# Antibody Fv variants against a PRC-barrel domain-containing protein from Sorangium cellulosum

Target sequence: MRLTYEQDVRGHSVVDAEGSVIGEVEQLYLDSESMRLAGLRIKLRSEAAEVLGVQHGLFRAGFLDVPAEAIQSLGQAVVLRIQARTLLTPPVSGRPGSPS

Starting Fv: VH: QVQLVQSGSELKKPGASVKVSCKASEYTKTNYVINWVKQAPGQGFEWMGWIITENGVPTYAQGFTGRFVFSLDTSVSTAYLQISSLKAEDTATYYCANNRGGALHYWGQGTTVTVSS VL: DVVMTQTPPSLPVNPGEPASISCRSSQSLDDDYYPIYLHWYLQKPGQSPQLLIYKVSNRASGVPDRFSGSGSGTDFTLKISWVEAEDVGVYFCSQNPVLSSTFGGGTKLEIK

Computed backbone of the complex, before any changes:
Amino acid sequence: MRLTYEQDVRGHSVVDAEGSVIGEVEQLYLDSESMRLAGLRIKLRSEAAEVLGVQHGLFRAGFLDVPAEAIQSLGQAVVLRIQARTLLTPPVSGRPGSPS
Amino acid sequence: QVQLVQSGSELKKPGASVKVSCKASEYTKTNYVINWVKQAPGQGFEWMGWIITENGVPTYAQGFTGRFVFSLDTSVSTAYLQISSLKAEDTATYYCANNRGGALHYWGQGTTVTVSS
Amino acid sequence: DVVMTQTPPSLPVNPGEPASISCRSSQSLDDDYYPIYLHWYLQKPGQSPQLLIYKVSNRASGVPDRFSGSGSGTDFTLKISWVEAEDVGVYFCSQNPVLSSTFGGGTKLEIK
Repeated sequence: MRLTYEQDVRGHSVVDAEGSVIGEVEQLYLDSESMRLAGLRIKLRSEAAEVLGVQHGLFRAGFLDVPAEAIQSLGQAVVLRIQARTLLTPPVSGRPGSPS
Repeated sequence: QVQLVQSGSELKKPGASVKVSCKASEYTKTNYVINWVKQAPGQGFEWMGWIITENGVPTYAQGFTGRFVFSLDTSVSTAYLQISSLKAEDTATYYCANNRGGALHYWGQGTTVTVSS
Repeated sequence: DVVMTQTPPSLPVNPGEPASISCRSSQSLDDDYYPIYLHWYLQKPGQSPQLLIYKVSNRASGVPDRFSGSGSGTDFTLKISWVEAEDVGVYFCSQNPVLSSTFGGGTKLEIK
């Protein structure tokens, strides 16, 4: 069994599947029924919040919640399996294509 | 458009060190990652890890956690791969690469390091 | 770890004929919600790799439409509908996005 403390993840950079650094981990969410990791709250960089269209301001950070399924790894950096923009659109079943 | 320009090829003796540079030309973002990839002669690719260009936090693939160090000089938009205590098996072409569309889209031209007695 | 196995290791083809390269993963790359991060690269002699196809079937910019990718689960295919002399080189598949990328062993395409 491998254990990771929340303090060892909070503040770590978050990188999405495009290789973009979008922010840092603000907090973890647990599913209160299963007691499993449900997701993360990401404190977005201002540039990332603007690109993603997430509300923010000079005195207010933007946030993005990431479900556990979208997390590839938790380490010195948190890596997402998907582009951050995908988290603002509900996932679809199957194999979505990208336009070219 | 990102272009990655690497330092020139090097001939080294066992036990020496080498430092390969990778500079992003013209269109540099500070919020991305630079990957390092090894290709031994006549072989496929091994992903070595990456470094976050914003804060210099590296992540190393298994097998590349000892003698290999990723670093940055943000003043010149340059990432570095340093290999210490060079061994013959370090003879390879080393690439830096940047992601787009979920894949390694932009590749440097490669730096060949040859380790021979 | 996910192991990527390519076949064939060498593929001699006459100019103008089709070619097909297979990539098999040791475990399914399918996901109910997210894209399959399976990519194809070409390394021409003496050059760095270039991306051909990303996320199974999307052509990278500047890649001719005679290149196409398909597949799901553990089985993926790169097809060239008409081989030209400039297509010679070693083709590699890869999986995973930023961390822990793994590559197939390569398929050398040659002109007969």

Numbering is sequential along each chain, with H: and L: marking the heavy and light chains and target residues left unprefixed. All structures and outcomes described here are computational predictions, and none has been measured.

## 1. H:G102E + L:N58E

With H:G102E + L:N58E, predicted affinity decreases relative to the starting Fv, which remains the baseline. Originally, H:G102 in CDR-H3 hydrogen-bonds to E18 through its backbone, and L:N58 in CDR-L2 has no stable contact. The candidate cannot be placed reliably on the target. Added negative charge near E18 may be unfavorable, but the two mutations cannot be judged separately.

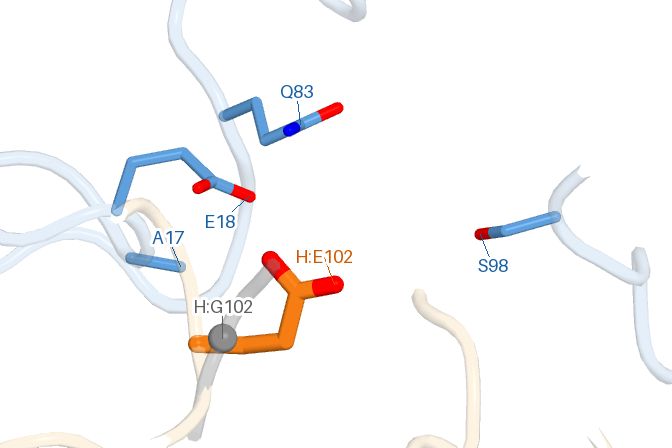
H:G102E, overlaid on the earlier design's pose, is shown near A17, E18, Q83 and S98, with the old side chain gray, the new one orange and target residues blue. The close-ups each come from a single predicted structure, whose polar contacts are dashed; the text goes by what most predictions agree on, which may be fewer bonds.

## 2. H:V33L

H:V33L is predicted to strengthen binding and is carried into the baseline. In CDR-H1, the valine rests against V15, whereas leucine reaches both V15 and G19. The longer hydrophobic side chain probably fills the space beside this glycine better. H:G102 also gains a backbone-to-backbone hydrogen bond with E18, L:L99 replaces L:P97 against Q72, and L:Y34 leaves T86.

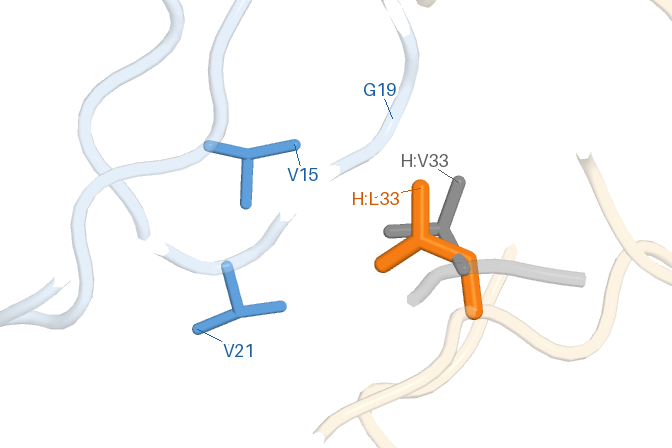
H:V33L is shown with V15, G19 and V21.

## 3. H:N99T

The H:N99T candidate outperforms the baseline in silico and replaces it. The CDR-H3 asparagine only grazes E18, and threonine makes similarly marginal contact with E18 and G19. Nearby, H:G101 gains a backbone-to-backbone hydrogen bond with E18. The β-branched threonine may therefore act indirectly, by shaping CDR-H3 against the target loop.

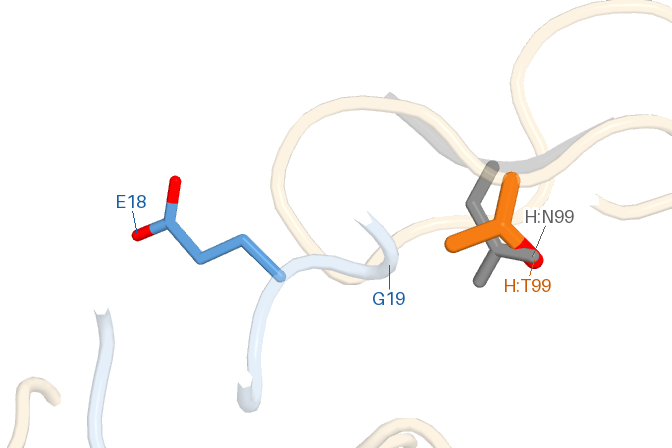
H:N99T is shown with E18 and G19.

## 4. L:P97E

L:P97E is expected to give a much weaker binder and is discarded. The CDR-L3 proline lightly touches A17, while glutamate finds no stable partner. L:V98 shifts from A17 to Q72 and L:L99 loses Q72, although L:D31 gains a salt bridge with R81. Proline restricts backbone geometry, so it may hold its hydrophobic neighbors in position; the new charge could also be costly.

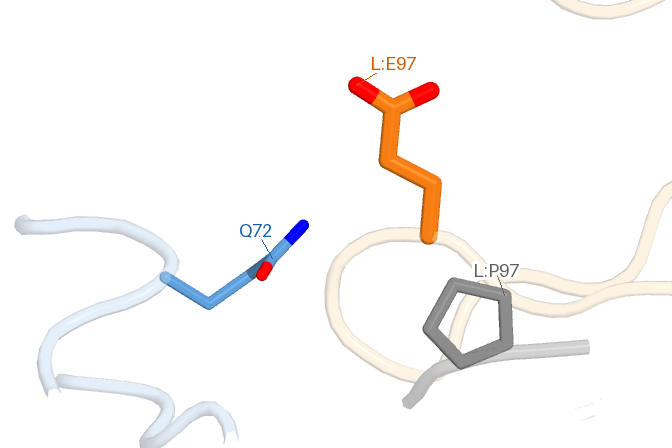
L:P97E is shown with Q72, with the old binder overlaid on the new pose.

## 5. L:D31R

L:D31R leaves predicted affinity essentially unchanged and is not retained. This CDR-L1 aspartate has no persistent contact in the current baseline, whereas arginine hydrogen-bonds to the backbone of R81. H:E54 also packs against R45, and L:Y33 against P91 and S93. The tolerance of a charge reversal suggests that aspartate contributes little here at this stage.

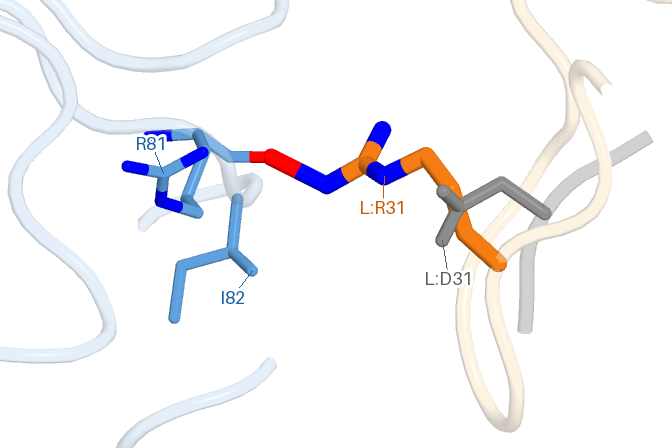
L:D31R is shown with R81 and I82.

## 6. H:N55D

H:N55D is predicted to weaken binding, so the baseline stands. Both asparagine and aspartate at this CDR-H2 position hydrogen-bond to S13, and L:Y34 regains contact with T86, so the contacts do not explain the decline. One possibility is that a carboxylate costs more to desolvate than a neutral amide, with no positive partner to compensate.

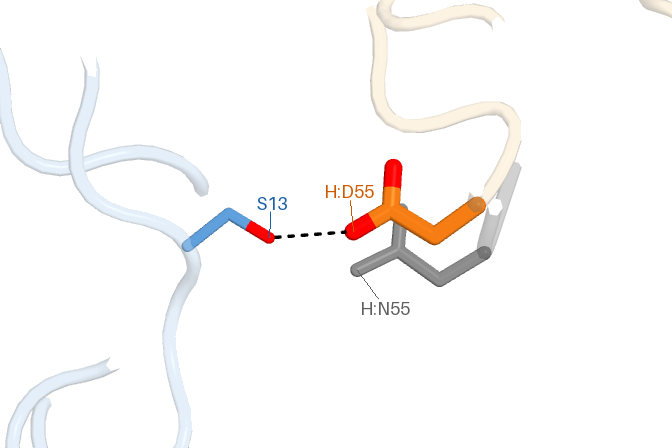
H:N55D is shown with S13.

## 7. H:R100Q + L:Y34T

Predicted affinity increases with H:R100Q + L:Y34T, and both mutations enter the baseline. In CDR-H3, arginine and glutamine alike only brush E18. In CDR-L1, tyrosine lies against R81 and I82, while the smaller threonine keeps only I82. L:D31 forms a salt bridge with R81, and H:G101 loses its backbone hydrogen bond with E18. Removing the ring may give R81 room to pair with the aspartate, but neither mutation can be credited alone.

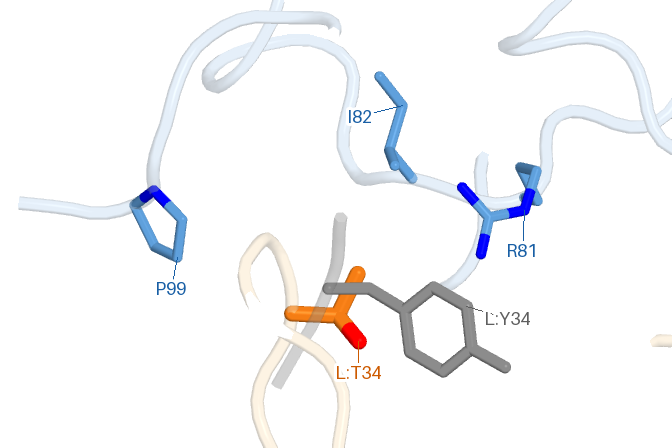
L:Y34T is shown with R81, I82 and P99.

## 8. L:Y33W

The L:Y33W candidate performs on par with the baseline in silico and is set aside. The CDR-L1 tyrosine lies along R95, P96, G97 and P99 in the target's C-terminal tail. Tryptophan packs against T86, P90, P91, G94, R95 and P96, hydrogen-bonds to the backbones of G94 and R95, and uses its own backbone to bond with T86. The proline- and glycine-rich tail is probably flexible, which may be why this broader contact brings no advantage.

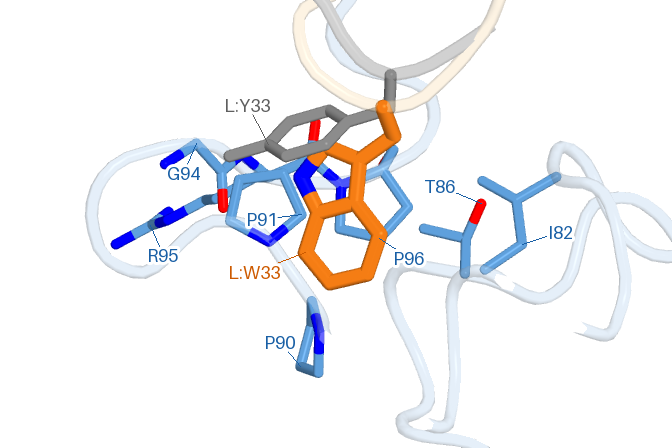
L:Y33W is shown with I82, T86, P90, P91, G94, R95 and P96.

## 9. H:G101R + L:P97E

H:G101R + L:P97E underperforms by a wide margin in silico, and neither mutation is kept. In CDR-H3, glycine makes only glancing contact with E18, while arginine bonds to it backbone to backbone, without a salt bridge. Neither residue at L:97 has a stable target contact. L:P97E alone causes a large predicted loss in candidate 4 and may account for this one, leaving the effect of H:G101R unresolved.

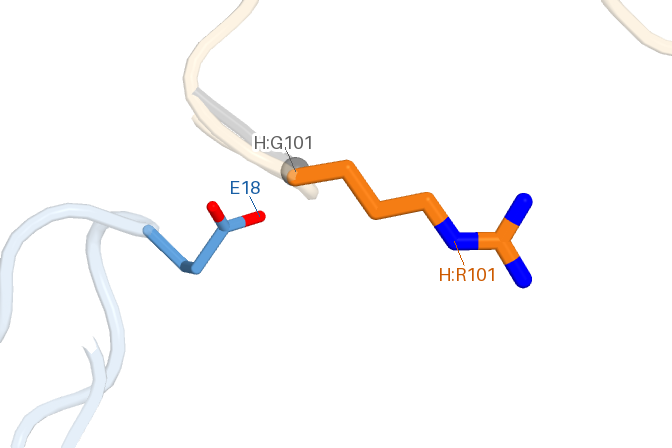
H:G101R is shown with E18.

## 10. H:N55D + L:Y37F

The H:N55D + L:Y37F candidate is predicted to bind more weakly and is dropped. H:D55 again preserves the hydrogen bond to S13. In CDR-L1, phenylalanine keeps the tyrosine's packing against A17 and E18 but lacks the hydroxyl that bonds to E18. New contacts of H:E54 with R45 and L:Y33 with I82, and a salt bridge from L:D32 to R95, do not compensate. Because H:N55D is unfavorable by itself, the cost of losing the hydroxyl is uncertain.

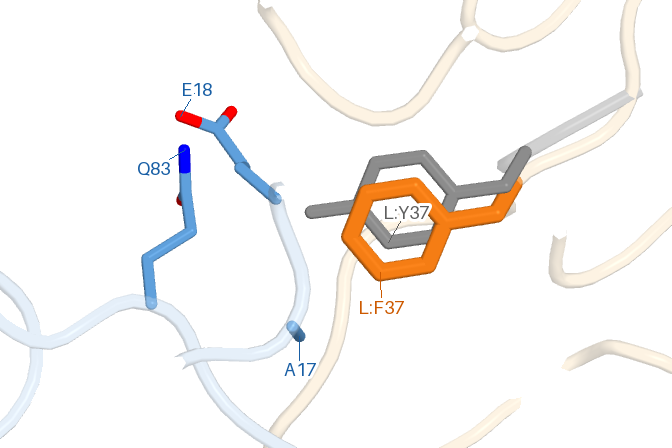
L:Y37F is shown with A17, E18 and Q83.

## 11. H:Q100E

H:Q100E has no appreciable effect on predicted affinity, and glutamine stays. Both residues sit at the margin of E18, while the candidate adds packing of H:N31 against V21 and H:W50 against V15. Tolerance of a negative charge suggests that this CDR-H3 side chain interacts little with the E18 carboxylate.

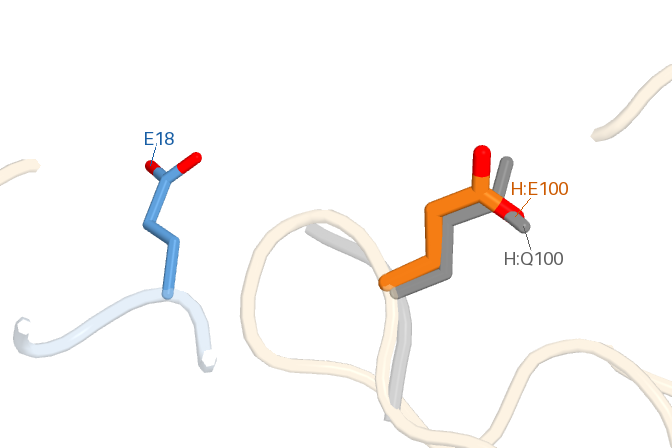
H:Q100E is shown with E18.

## 12. L:K55F

Predicted affinity decreases with L:K55F, which is not adopted. The CDR-L2 lysine forms a salt bridge with E18, whereas phenylalanine only skims E18 and Q83. L:Y37 also loses its hydrogen bond and packing with E18, although L:P35 gains contact with Q83. The lysine probably both balances the glutamate's charge and positions it for the tyrosine.

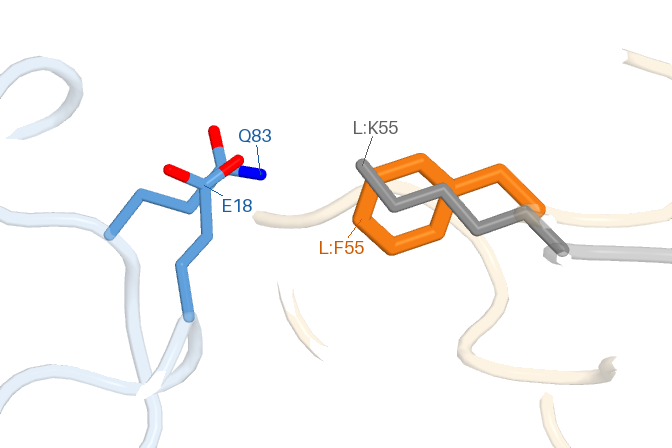
L:K55F is shown with E18 and Q83.

## 13. L:P35Y

L:P35Y is expected to bind about as well as the baseline and is not carried forward. The CDR-L1 proline lightly touches E18 and Q83; tyrosine extends this loose contact to G97, and L:Y33 gains a backbone hydrogen bond to T86. The larger ring appears to be accommodated without finding a snug surface.

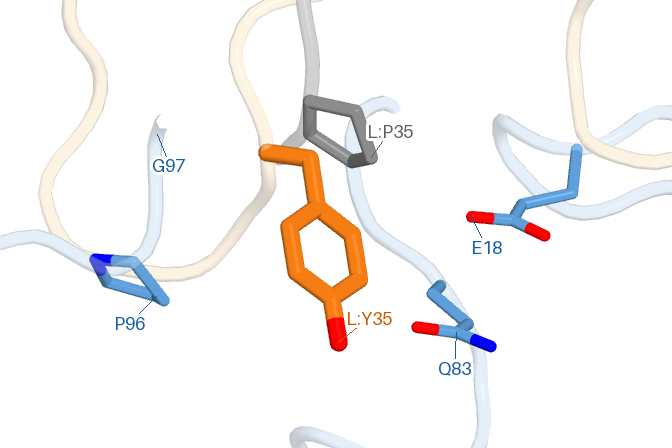
L:P35Y is shown with E18, Q83, P96 and G97.

## 14. H:L33R

H:L33R is predicted to weaken binding greatly, and leucine is retained. Leucine fits against V15 and G19, whereas the arginine candidate has no reliable binding pose. A long, charged side chain probably cannot be buried on this nonpolar patch, which accepts valine and favors leucine.

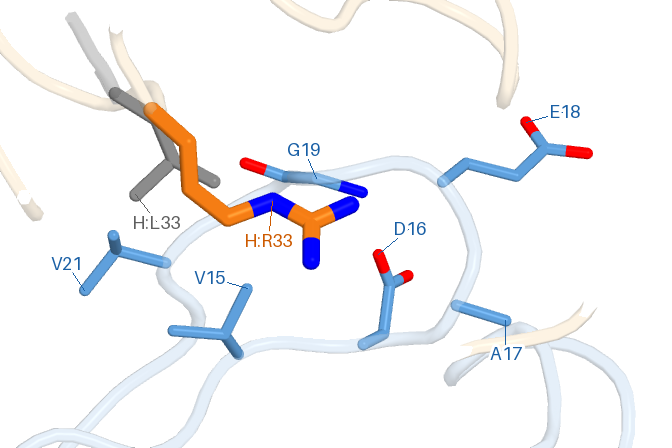
H:L33R is shown with V15, D16, A17, E18, G19 and V21.

## 15. L:Y37Q

The L:Y37Q candidate is expected to be a weaker binder, leaving the baseline in place. Glutamine preserves the tyrosine's hydrogen bond to E18 but loses its packing against A17 and E18, and L:T34 loses contact with I82. The hydrogen bond alone thus seems insufficient, with the aromatic ring likely supplying useful packing.

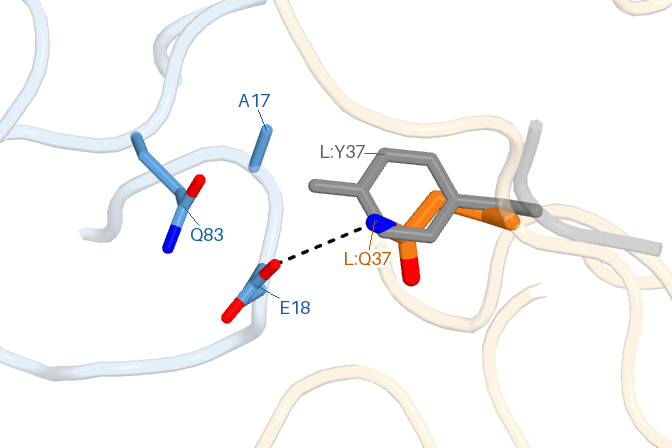
L:Y37Q is shown with A17, E18 and Q83.

## 16. H:N31H

With H:N31H, predicted affinity stays about the same, and the mutation is not kept. The CDR-H1 asparagine has no lasting contact in the baseline, while histidine hydrogen-bonds to R45 and packs against it. R45 already pairs with H:E54 in the baseline, and a further partner may add little.

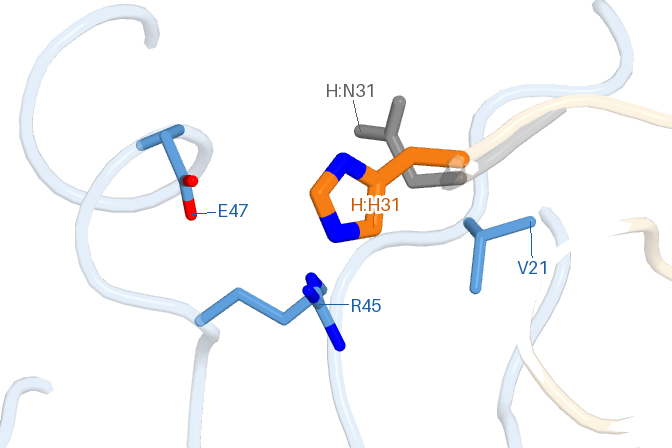
H:N31H is shown with V21, R45 and E47.

## Final design and target preferences

The best design is candidate 7, which carries H:V33L + H:N99T + H:R100Q + L:Y34T. It is predicted to bind much more tightly than the starting Fv, although confidence in its modelled interface is only moderate.

Final Fv: VH: QVQLVQSGSELKKPGASVKVSCKASEYTKTNYLINWVKQAPGQGFEWMGWIITENGVPTYAQGFTGRFVFSLDTSVSTAYLQISSLKAEDTATYYCANTQGGALHYWGQGTTVTVSS VL: DVVMTQTPPSLPVNPGEPASISCRSSQSLDDDYTPIYLHWYLQKPGQSPQLLIYKVSNRASGVPDRFSGSGSGTDFTLKISWVEAEDVGVYFCSQNPVLSSTFGGGTKLEIK

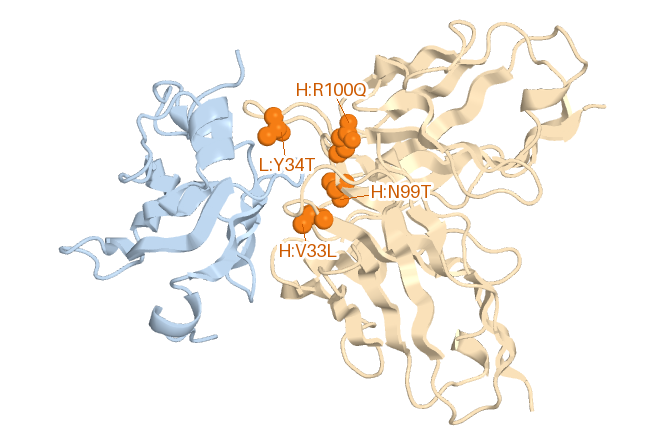
The final complex is shown with the target pale blue, the binder pale orange and side chains that differ from the start as orange spheres.

The predictions favor an interface centered on V15 and the A17–G19 loop. V15 and G19 suit an aliphatic side chain at H:33, with leucine best among those tried. E18 is served by a positive charge at L:55, an aromatic hydrogen-bond donor at L:37 and the backbone of H:G102. Threonine is preferred to asparagine at H:99, a neutral amide at H:55 suits S13, and proline at L:97 appears to support the packing of L:V98 and L:L99 around V79. H:Q100 and L:T34 are favored as a pair. H:W50, H:I52 and H:V57 provide further packing and H:E54 a salt bridge to R45, though these positions are not varied.

The predictions argue against arginine at H:33, glutamate at L:97, aspartate at H:55, the H:G102E + L:N58E pair, and loss of the L:55 charge or the L:37 ring. The added contacts tried at H:31, L:31, L:33 and L:35 bring no predicted gain, so the models favor preserving the close fit and charge pairing around V15 and E18 over extending the interface.